# A nanobody loop against a PqqD family protein

Our target was a PqqD family protein from Halioglobus sp., with this sequence: MPEAESRDRIALSSRLRHRAVGDEGVLVHLDSGRVIVVNEVGLFIIQQLAKPISRADLVQAVVDEFEVGPQEAERDMECFLDELGGEQLLAADATDPVQ

Our binder was a 120-residue nanobody, which started out like this: QVQLVESGGGLVQAGGSLRLSCAASGSPVSLLTIGWYRQAPGKQREVVATSDPGGRTNYADSVKGRFTISRDNDKNTVDLQMNNLKPEDTADYYCRALERLNPFASRAYWGQGTQVTVSS

Predicted complex (target, then binder):
């Protein structure tokens, strides 16, 4: 079981720009110019990442908002976050001391 | 890398027809969500029609019954048949492909566009 006491927090890269466009979100990496489109759930996740948040809290937020099964939300979240990381859309240093 | 090339635009009189074609390379269209968008001068780009890999289509209210989106897997194209054209259909028309990355995100690709002008 994961231990939560010192979990890494996830945050968006400072090089990411995003906007809502209708029901979609559009993500652009300023250095590469690559464009990612996210659906309603993906846009919600990007909005939650406006401040650093743990993976567990992020999964819970999706479960609460969309009434999806928690196991499926966790698997889909893992795939989503891995892709964002591979596109360099997540911050490399997401761990900050709590003040 | 997915690339898209639109063709088929031109000048047509009101009531006429045009067929736009979006030719894809780098991925089979059977794996892509393809949409046609348009942008008239001074207006925001708007969705016209979309086709997903499962065969579901969607149309803007302003074009329902006049426009039809269709796929040709052999040619690797997604076409927009435009009938009963009106002057308000005048716009630059763009093809967008979404290449699915995961259940929440896709990589987006755009063509350079093709101009449609409908004269009254």
């Amino acid at each position: 079981m994961p231990e939560a006491e010192s979990r890494d927090r996830i945050a968006l890269s400072s090089r990411l720009r995003h906007r809502a466009v209708g029901d979609e979100g559009v993500l652009v990496h300023l250095d590469s110019g690559r464009v990612i489109v996210v659906n309603e759930v993906g846009l919600f996740i990007i909005q939650q990442l406006a401040k650093p948040i743990s993976r567990a809290d992020l999964v819970q937020a999706v479960v609460d908002e969309f009434e999806v099964g928690p196991q499926e939300a966790e698997r889909d979240m893992e795939c989503f976050l891995d892709e964002l990381g591979g596109e360099q859309l997540l911050a490399a240093d997401a761990t900050d001391p709590v003040q | 890398q997915v690339q898209l090339v639109e063709s088929g635009g031109g000048l047509v009189q009101a009531g006429g027809s045009l067929r736009l074609s979006c030719a894809a390379s780098g991925s089979p269209v059977s794996l892509l969500t393809i949409g046609w968008y348009r942008q008239a001068p001074g207006k925001q780009r708007e969705v016209v029609a979309t086709s997903d890999p499962g065969g579901r289509t969607n149309y803007a209210d302003s074009v329902k019954g006049r426009f039809t989106i269709s796929r040709d897997n052999d040619k690797n194209t997604v076409d927009l048949q435009m009938n009963n054209l009106k002057p308000e259909d005048t716009a630059d028309y763009y093809c967008r492909a979404l290449e699915r990355l995961n259940p929440f995100a896709s990589r987006a690709y755009w063509g350079q566009g093709t101009q449609v002008t409908v004269s009254s």

Let's look at the site. On the target, it combined strand residues, including E24, R34, I36 and V37, with the loop residue N39 and a helical surface that included V41, G42, I45, D76, C79, F80 and E83. The nanobody met it with CDR3, its third antigen-binding loop, pairing backbone with backbone along the strand and laying side chains against the helices. Residues are numbered sequentially along each chain, so these are not standard antibody numbers.

Every structure here, and every rise or fall in binding, was predicted by computation and never checked by measurement. A script chose the mutations, making each on the best design so far.

## The loop tip and the target helices

We began with N102T, at a binder asparagine that rested against the target's C79 and F80. Carrying this mutation, the modelled complex appeared more stable than the starting one. Threonine kept both neighbours and added target E83, although binder A108 lost its contact with target V35. Its compact, branched side chain may have fitted the helix more snugly, and N102T was carried forward.

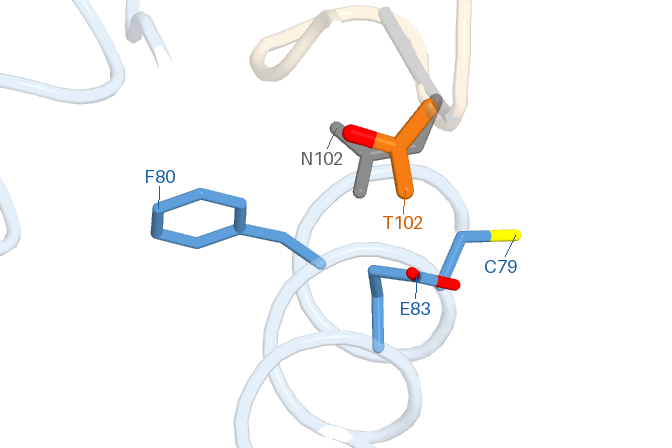
N102T is shown with the old side chain in gray, the new one in orange, and target C79, F80 and E83 in blue. In every panel, a dashed line is a polar contact in that particular model; the discussion ignores those that don't recur across predictions.

Next door, L101N replaced a binder leucine that leaned on target E83. This mutant was predicted to bind far worse than the best design so far. No reliable bound arrangement emerged, so we had no new contacts to inspect. Perhaps a polar amide was a poor substitute for leucine's hydrocarbon surface.

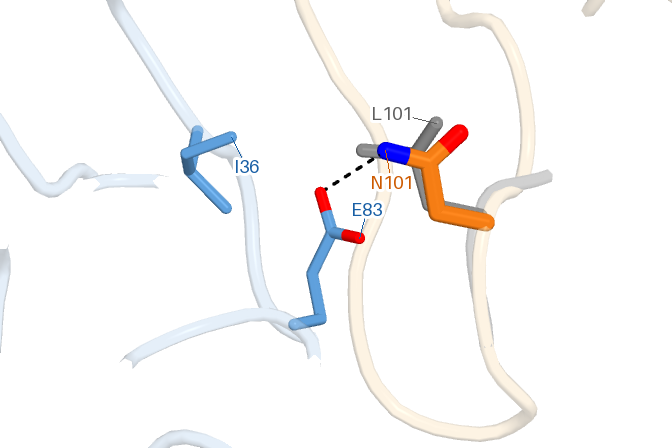
Here is L101N, with target I36 and E83.

F104G removed a binder ring that lay among target N39, V41, G42, I45, D76 and F80, at a position whose backbone hydrogen-bonded to that of N39. The prediction: far weaker binding. The complex could not be placed with confidence. Glycine presumably left this largely hydrophobic pocket empty while making the loop more flexible.

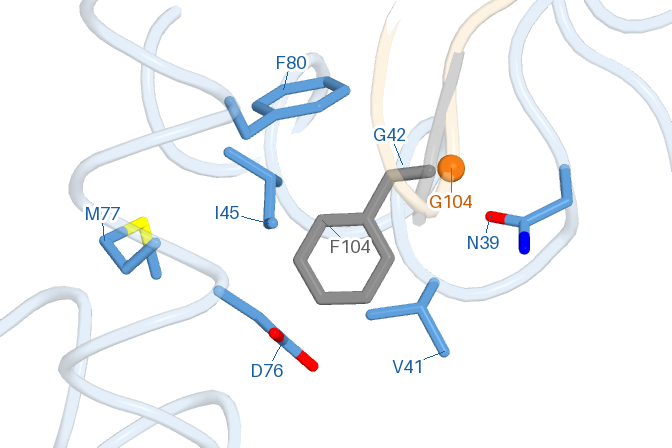
F104G appears among target N39, V41, G42, I45, D76, M77 and F80.

## Along the target strand

With S106R, we came to a binder serine whose backbone was hydrogen-bonded to the backbone of target V37. The result was expected to be a much looser binder than the best design so far. It gave no trustworthy structure of the complex, but two paired backbones may have left little room for arginine.

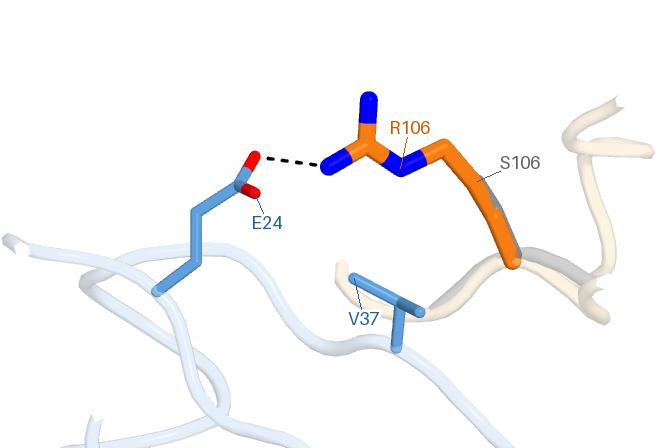
This view shows S106R with target E24 and V37.

A105W put tryptophan in place of a binder alanine that touched target F80. Set against the best design so far, the mutant ranked far lower for predicted binding. Its position on the target was uncertain. A plausible reading is that a space suited to a methyl group could not take a double ring.

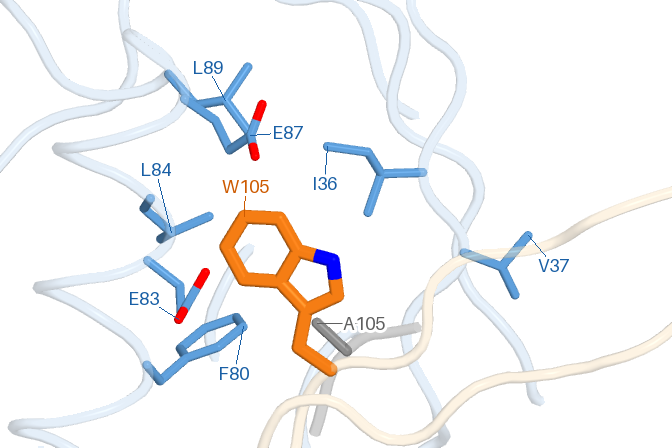
A105W is drawn with nearby target residues, including I36, V37, F80 and L84.

Further along, A108I changed a binder alanine that by now only grazed target V37. Here, computed binding went sharply down, and no dependable arrangement was found. So faint an original contact hardly explained the loss, though a bulky, branched residue might have disturbed the loop's shape.

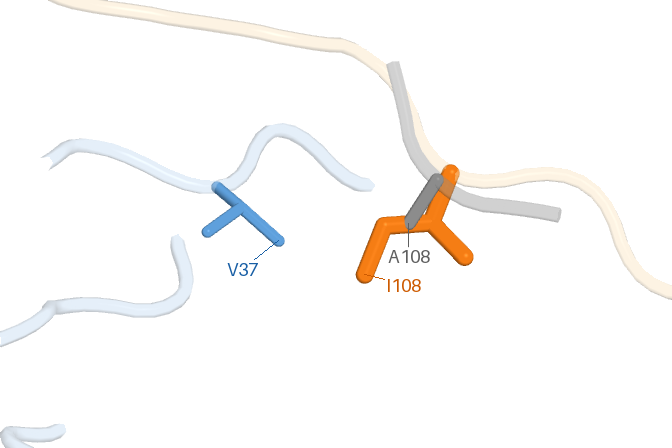
A108I is shown beside target V37.

## Beside the target's E83

Back at the binder leucine that lay against target E83, the mutation was L101K. With lysine there, the modelled complex looked less stable than the best design so far, which still carried only N102T. Lysine kept the E83 contact, and binder R107 and A108 gained contacts with target I36 and V35, respectively. However, no salt bridge to E83 appeared from the lysine, and the one between binder R96 and target E24 was lost, which may have outweighed those gains.

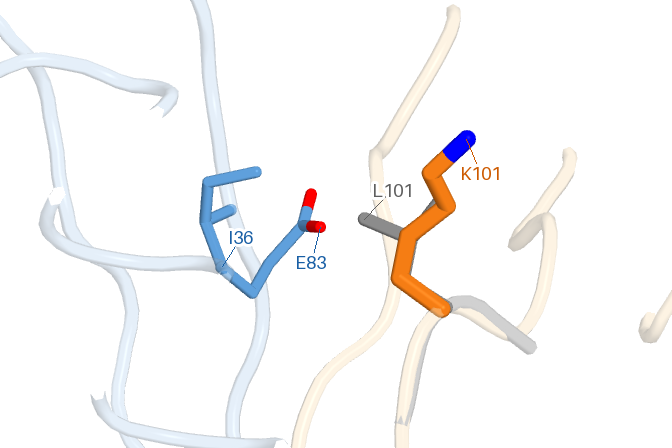
Here is L101K, with target I36 and E83.

## The pocket and the neighbouring strand

F104H exchanged the binder's phenyl ring, seated in the pocket between the helices, for a smaller, more polar one. For this mutant, the interface was predicted to bind worse. Histidine kept the backbone bond and added hydrogen bonds to target N39 and D76, but it no longer reached G42 or I45, and binder P103 slipped off target D76. The new polar bonds apparently did not repay the lost packing.

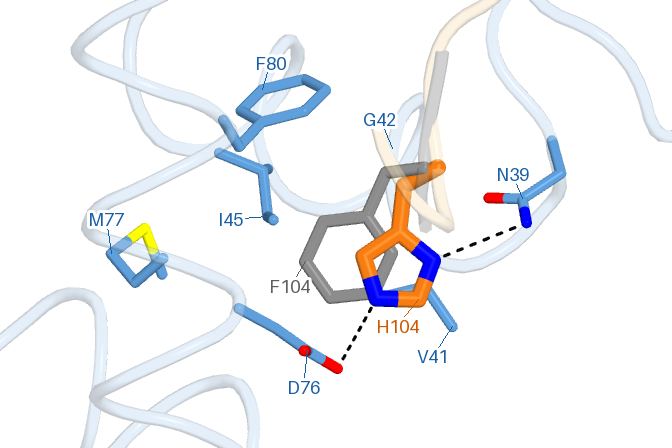
F104H is shown with target residues including N39, G42, I45 and D76.

S106G took the side chain off the binder serine that paired with target V37. The computed verdict: weaker binding. The backbone hydrogen bond survived, so the contacts did not explain the drop. Glycine's extra freedom may have made the loop more costly to hold in place.

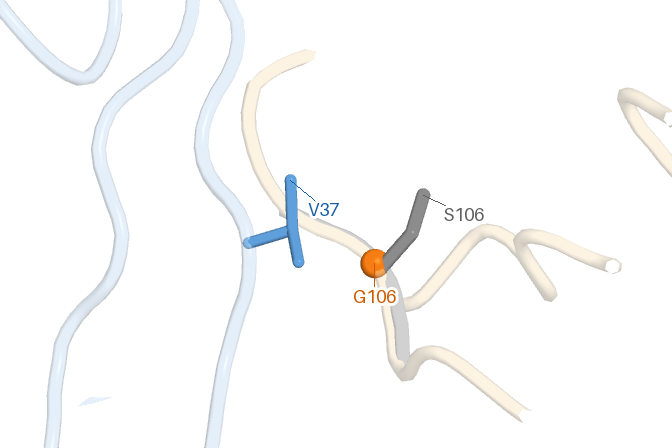
This view shows S106G and target V37.

At the same serine opposite target V37, S106N introduced an amide. The mutant was predicted to hold the target far more loosely than the best design so far, and it yielded no convincing complex. With arginine, glycine and asparagine all losing, the position seemed to need a side chain, but a small one.

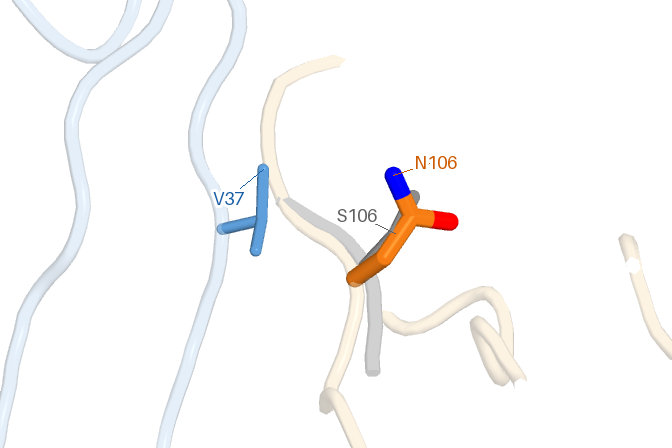
S106N is drawn next to target V37.

F104V put a short hydrophobic branch where the binder's ring had spanned the pocket from target I45 to D76. Compared with the best design so far, it ranked lower for predicted binding. Valine retained the backbone bond and touched target N39, V41, G42 and F80, but missed I45 and D76. That suggested reach mattered as well as hydrophobicity.

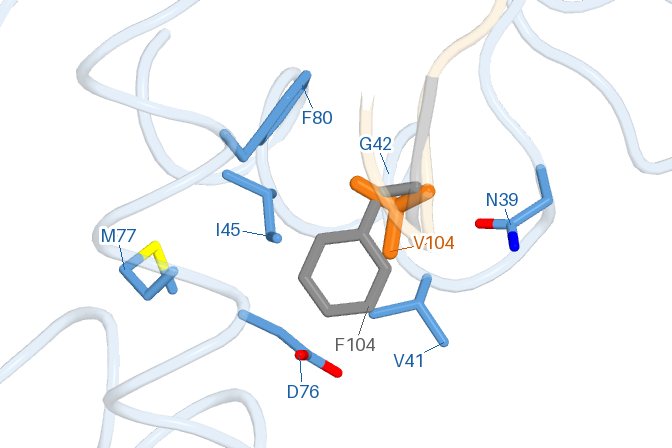
F104V appears with target residues including V41, G42, I45, D76 and F80.

F104Y added a hydroxyl to that same ring, which sat against target N39, V41, G42, I45, D76 and F80. This time, predicted binding went up. Tyrosine kept the backbone bond to N39 and the packing against all the others. It may have filled the pocket more fully, but no new hydrogen bond appeared, and the contacts left the gain unexplained. The best design so far became N102T+F104Y.

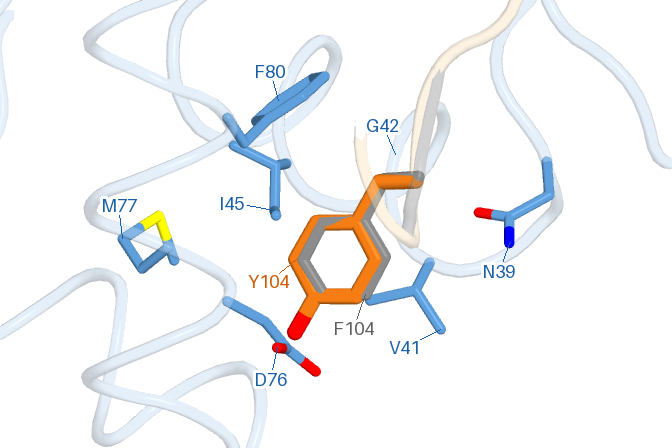
F104Y is shown among target N39, V41, G42, I45, D76, M77 and F80.

## The helix face from C79 to E83

T102M lengthened the binder residue that sat on target C79, F80 and E83. Carrying methionine, the modelled complex appeared far less stable than N102T+F104Y. The C79 contact disappeared, binder L101 lost a contact it now had with target I36, and binder P103 lost its backbone hydrogen bond to target N39. The longer side chain probably displaced the loop tip.

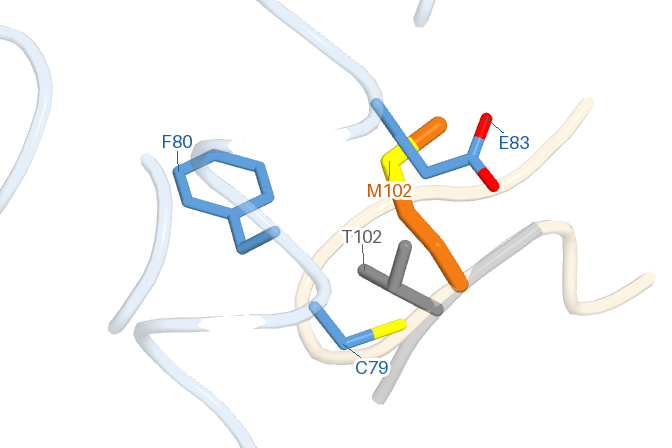
Here is T102M, with target C79, F80 and E83.

L101E placed an acid where the binder's leucine touched target I36 and E83. This interface was predicted to bind less well. Glutamate lost I36 and stayed against E83, bringing two negative charges together, while binder R107 gained a contact with target R34. Repulsion may have contributed, but asparagine and lysine had also lost here, so the common cause was more likely the removal of leucine's hydrophobic shape.

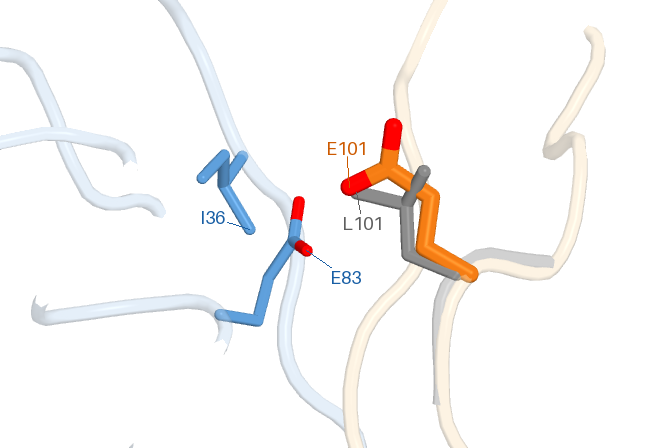
L101E is drawn with target I36 and E83.

T102W set a large aromatic group in place of the binder threonine on target C79, F80 and E83. The prediction: worse binding. Tryptophan kept F80 and E83 and reached target I36 and E87, while binder P103 took over the C79 contact. But binder L101 left E83, binder A105 left F80, and P103 again lost its bond to target N39. Both larger residues thus seemed to unsettle the loop, and tryptophan's added contacts may explain why it cost less than methionine.

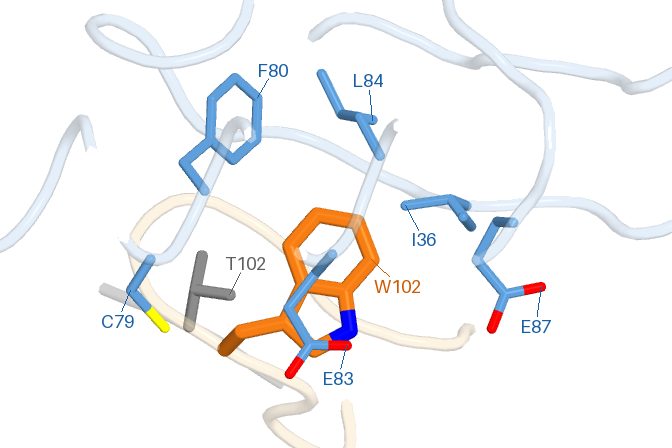
T102W appears with target I36, C79, F80, E83, L84 and E87.

## Charged residues in and around the site

R107T changed a binder arginine that, in the best design so far, formed a salt bridge with target E87 while lying near the positively charged target R34. The resulting nanobody was predicted to be a tighter binder. Threonine gave up the salt bridge and hydrogen-bonded to R34, so turning a repulsive neighbour into a partner was probably worth the trade. We carried N102T+F104Y+R107T forward.

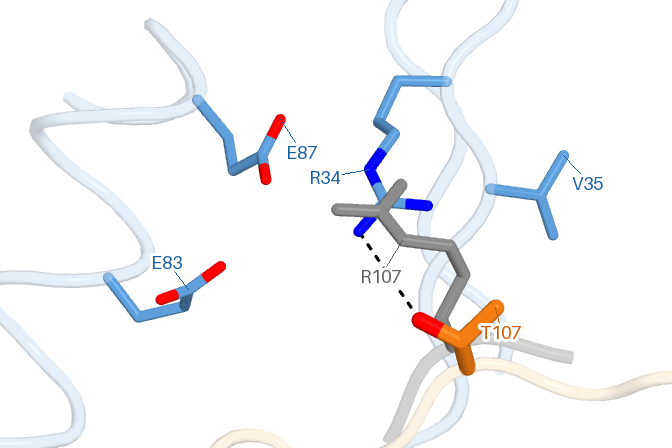
R107T is shown with target R34, V35, E83 and E87.

Y104R replaced the binder tyrosine nestled against target V41, G42, I45, D76 and F80. Against the best design so far, this mutant ranked far lower for computed binding. Arginine kept the backbone bond and made a salt bridge with D76, but lost G42 and I45. Binder L101, T102 and P103 also came away from target I36, F80 and D76, respectively. A charge pair apparently could not replace a ring that filled the pocket.

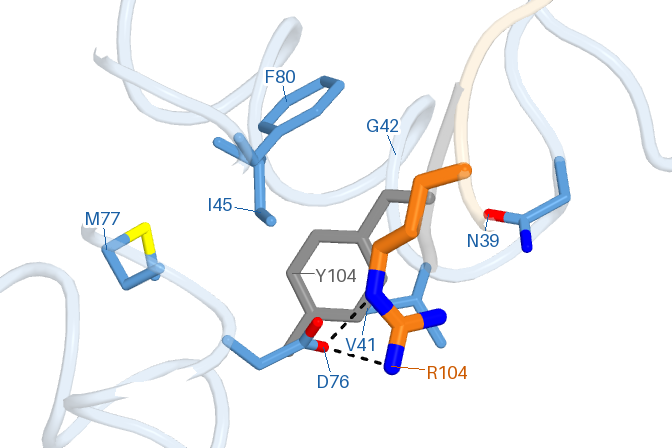
Y104R is drawn with target residues including G42, I45, D76 and F80.

E99R reversed the charge of a binder CDR3 residue that had no lasting contact with the target. Here, predicted binding went down. Arginine found no steady partner either, so direct contacts offered no explanation. A change in loop shape or longer-range electrostatics was possible.

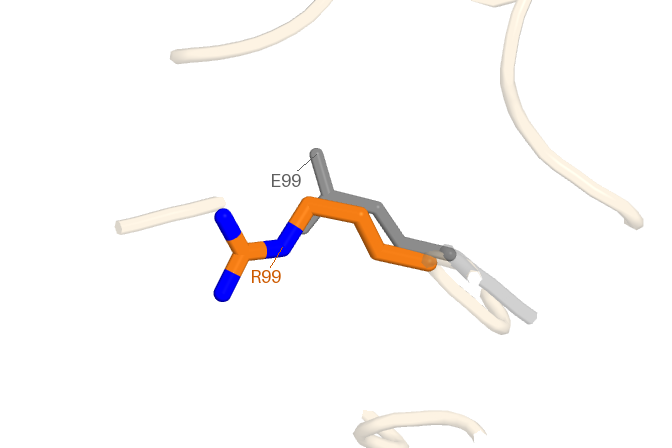
E99R is shown with no target residue near enough to be drawn.

## The whole interface

The best design overall was N102T+F104Y+R107T, with this sequence: QVQLVESGGGLVQAGGSLRLSCAASGSPVSLLTIGWYRQAPGKQREVVATSDPGGRTNYADSVKGRFTISRDNDKNTVDLQMNNLKPEDTADYYCRALERLTPYASTAYWGQGTQVTVSS

It was predicted to bind far better than the starting nanobody, and its interface was modelled with confidence.

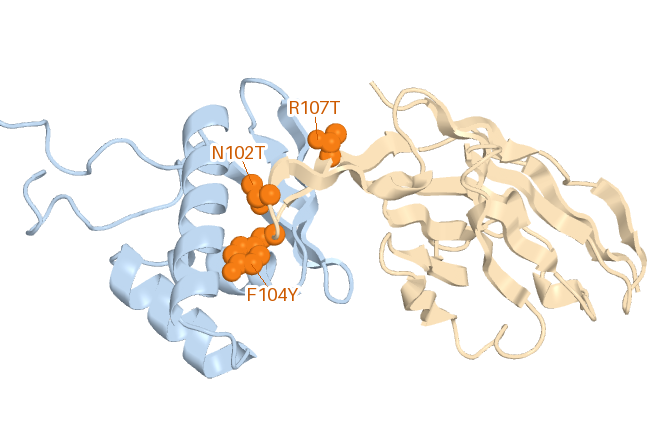
The whole final complex has the target in pale blue, the binder in pale orange, and the side chains that differ from the start as orange spheres.

So what did this target want from a binder? The predictions favored a CDR3 held by backbone hydrogen bonds, from binder positions 103 and 104 to target N39 and from 106 to target V37. At 104, they favored a large aromatic ring reaching target G42 and I45, with tyrosine ahead of phenylalanine. Binder R96 paired with target E24 and binder L98 rested on target V37, although neither was varied.

Around that core, the preferred binder residues were hydrophobic leucine at 101, compact threonine at 102, small serine at 106, and neutral, polar threonine at 107, facing target R34. Alanine at 105 and 108 and glutamate at 99 each beat the one alternative tried.

The predictions argued against added bulk at 102, 105, 106 and 108, glycine at 104 or 106, and polar or charged residues at 101. They also argued against giving up the packing at 104, even in exchange for new hydrogen bonds or a salt bridge.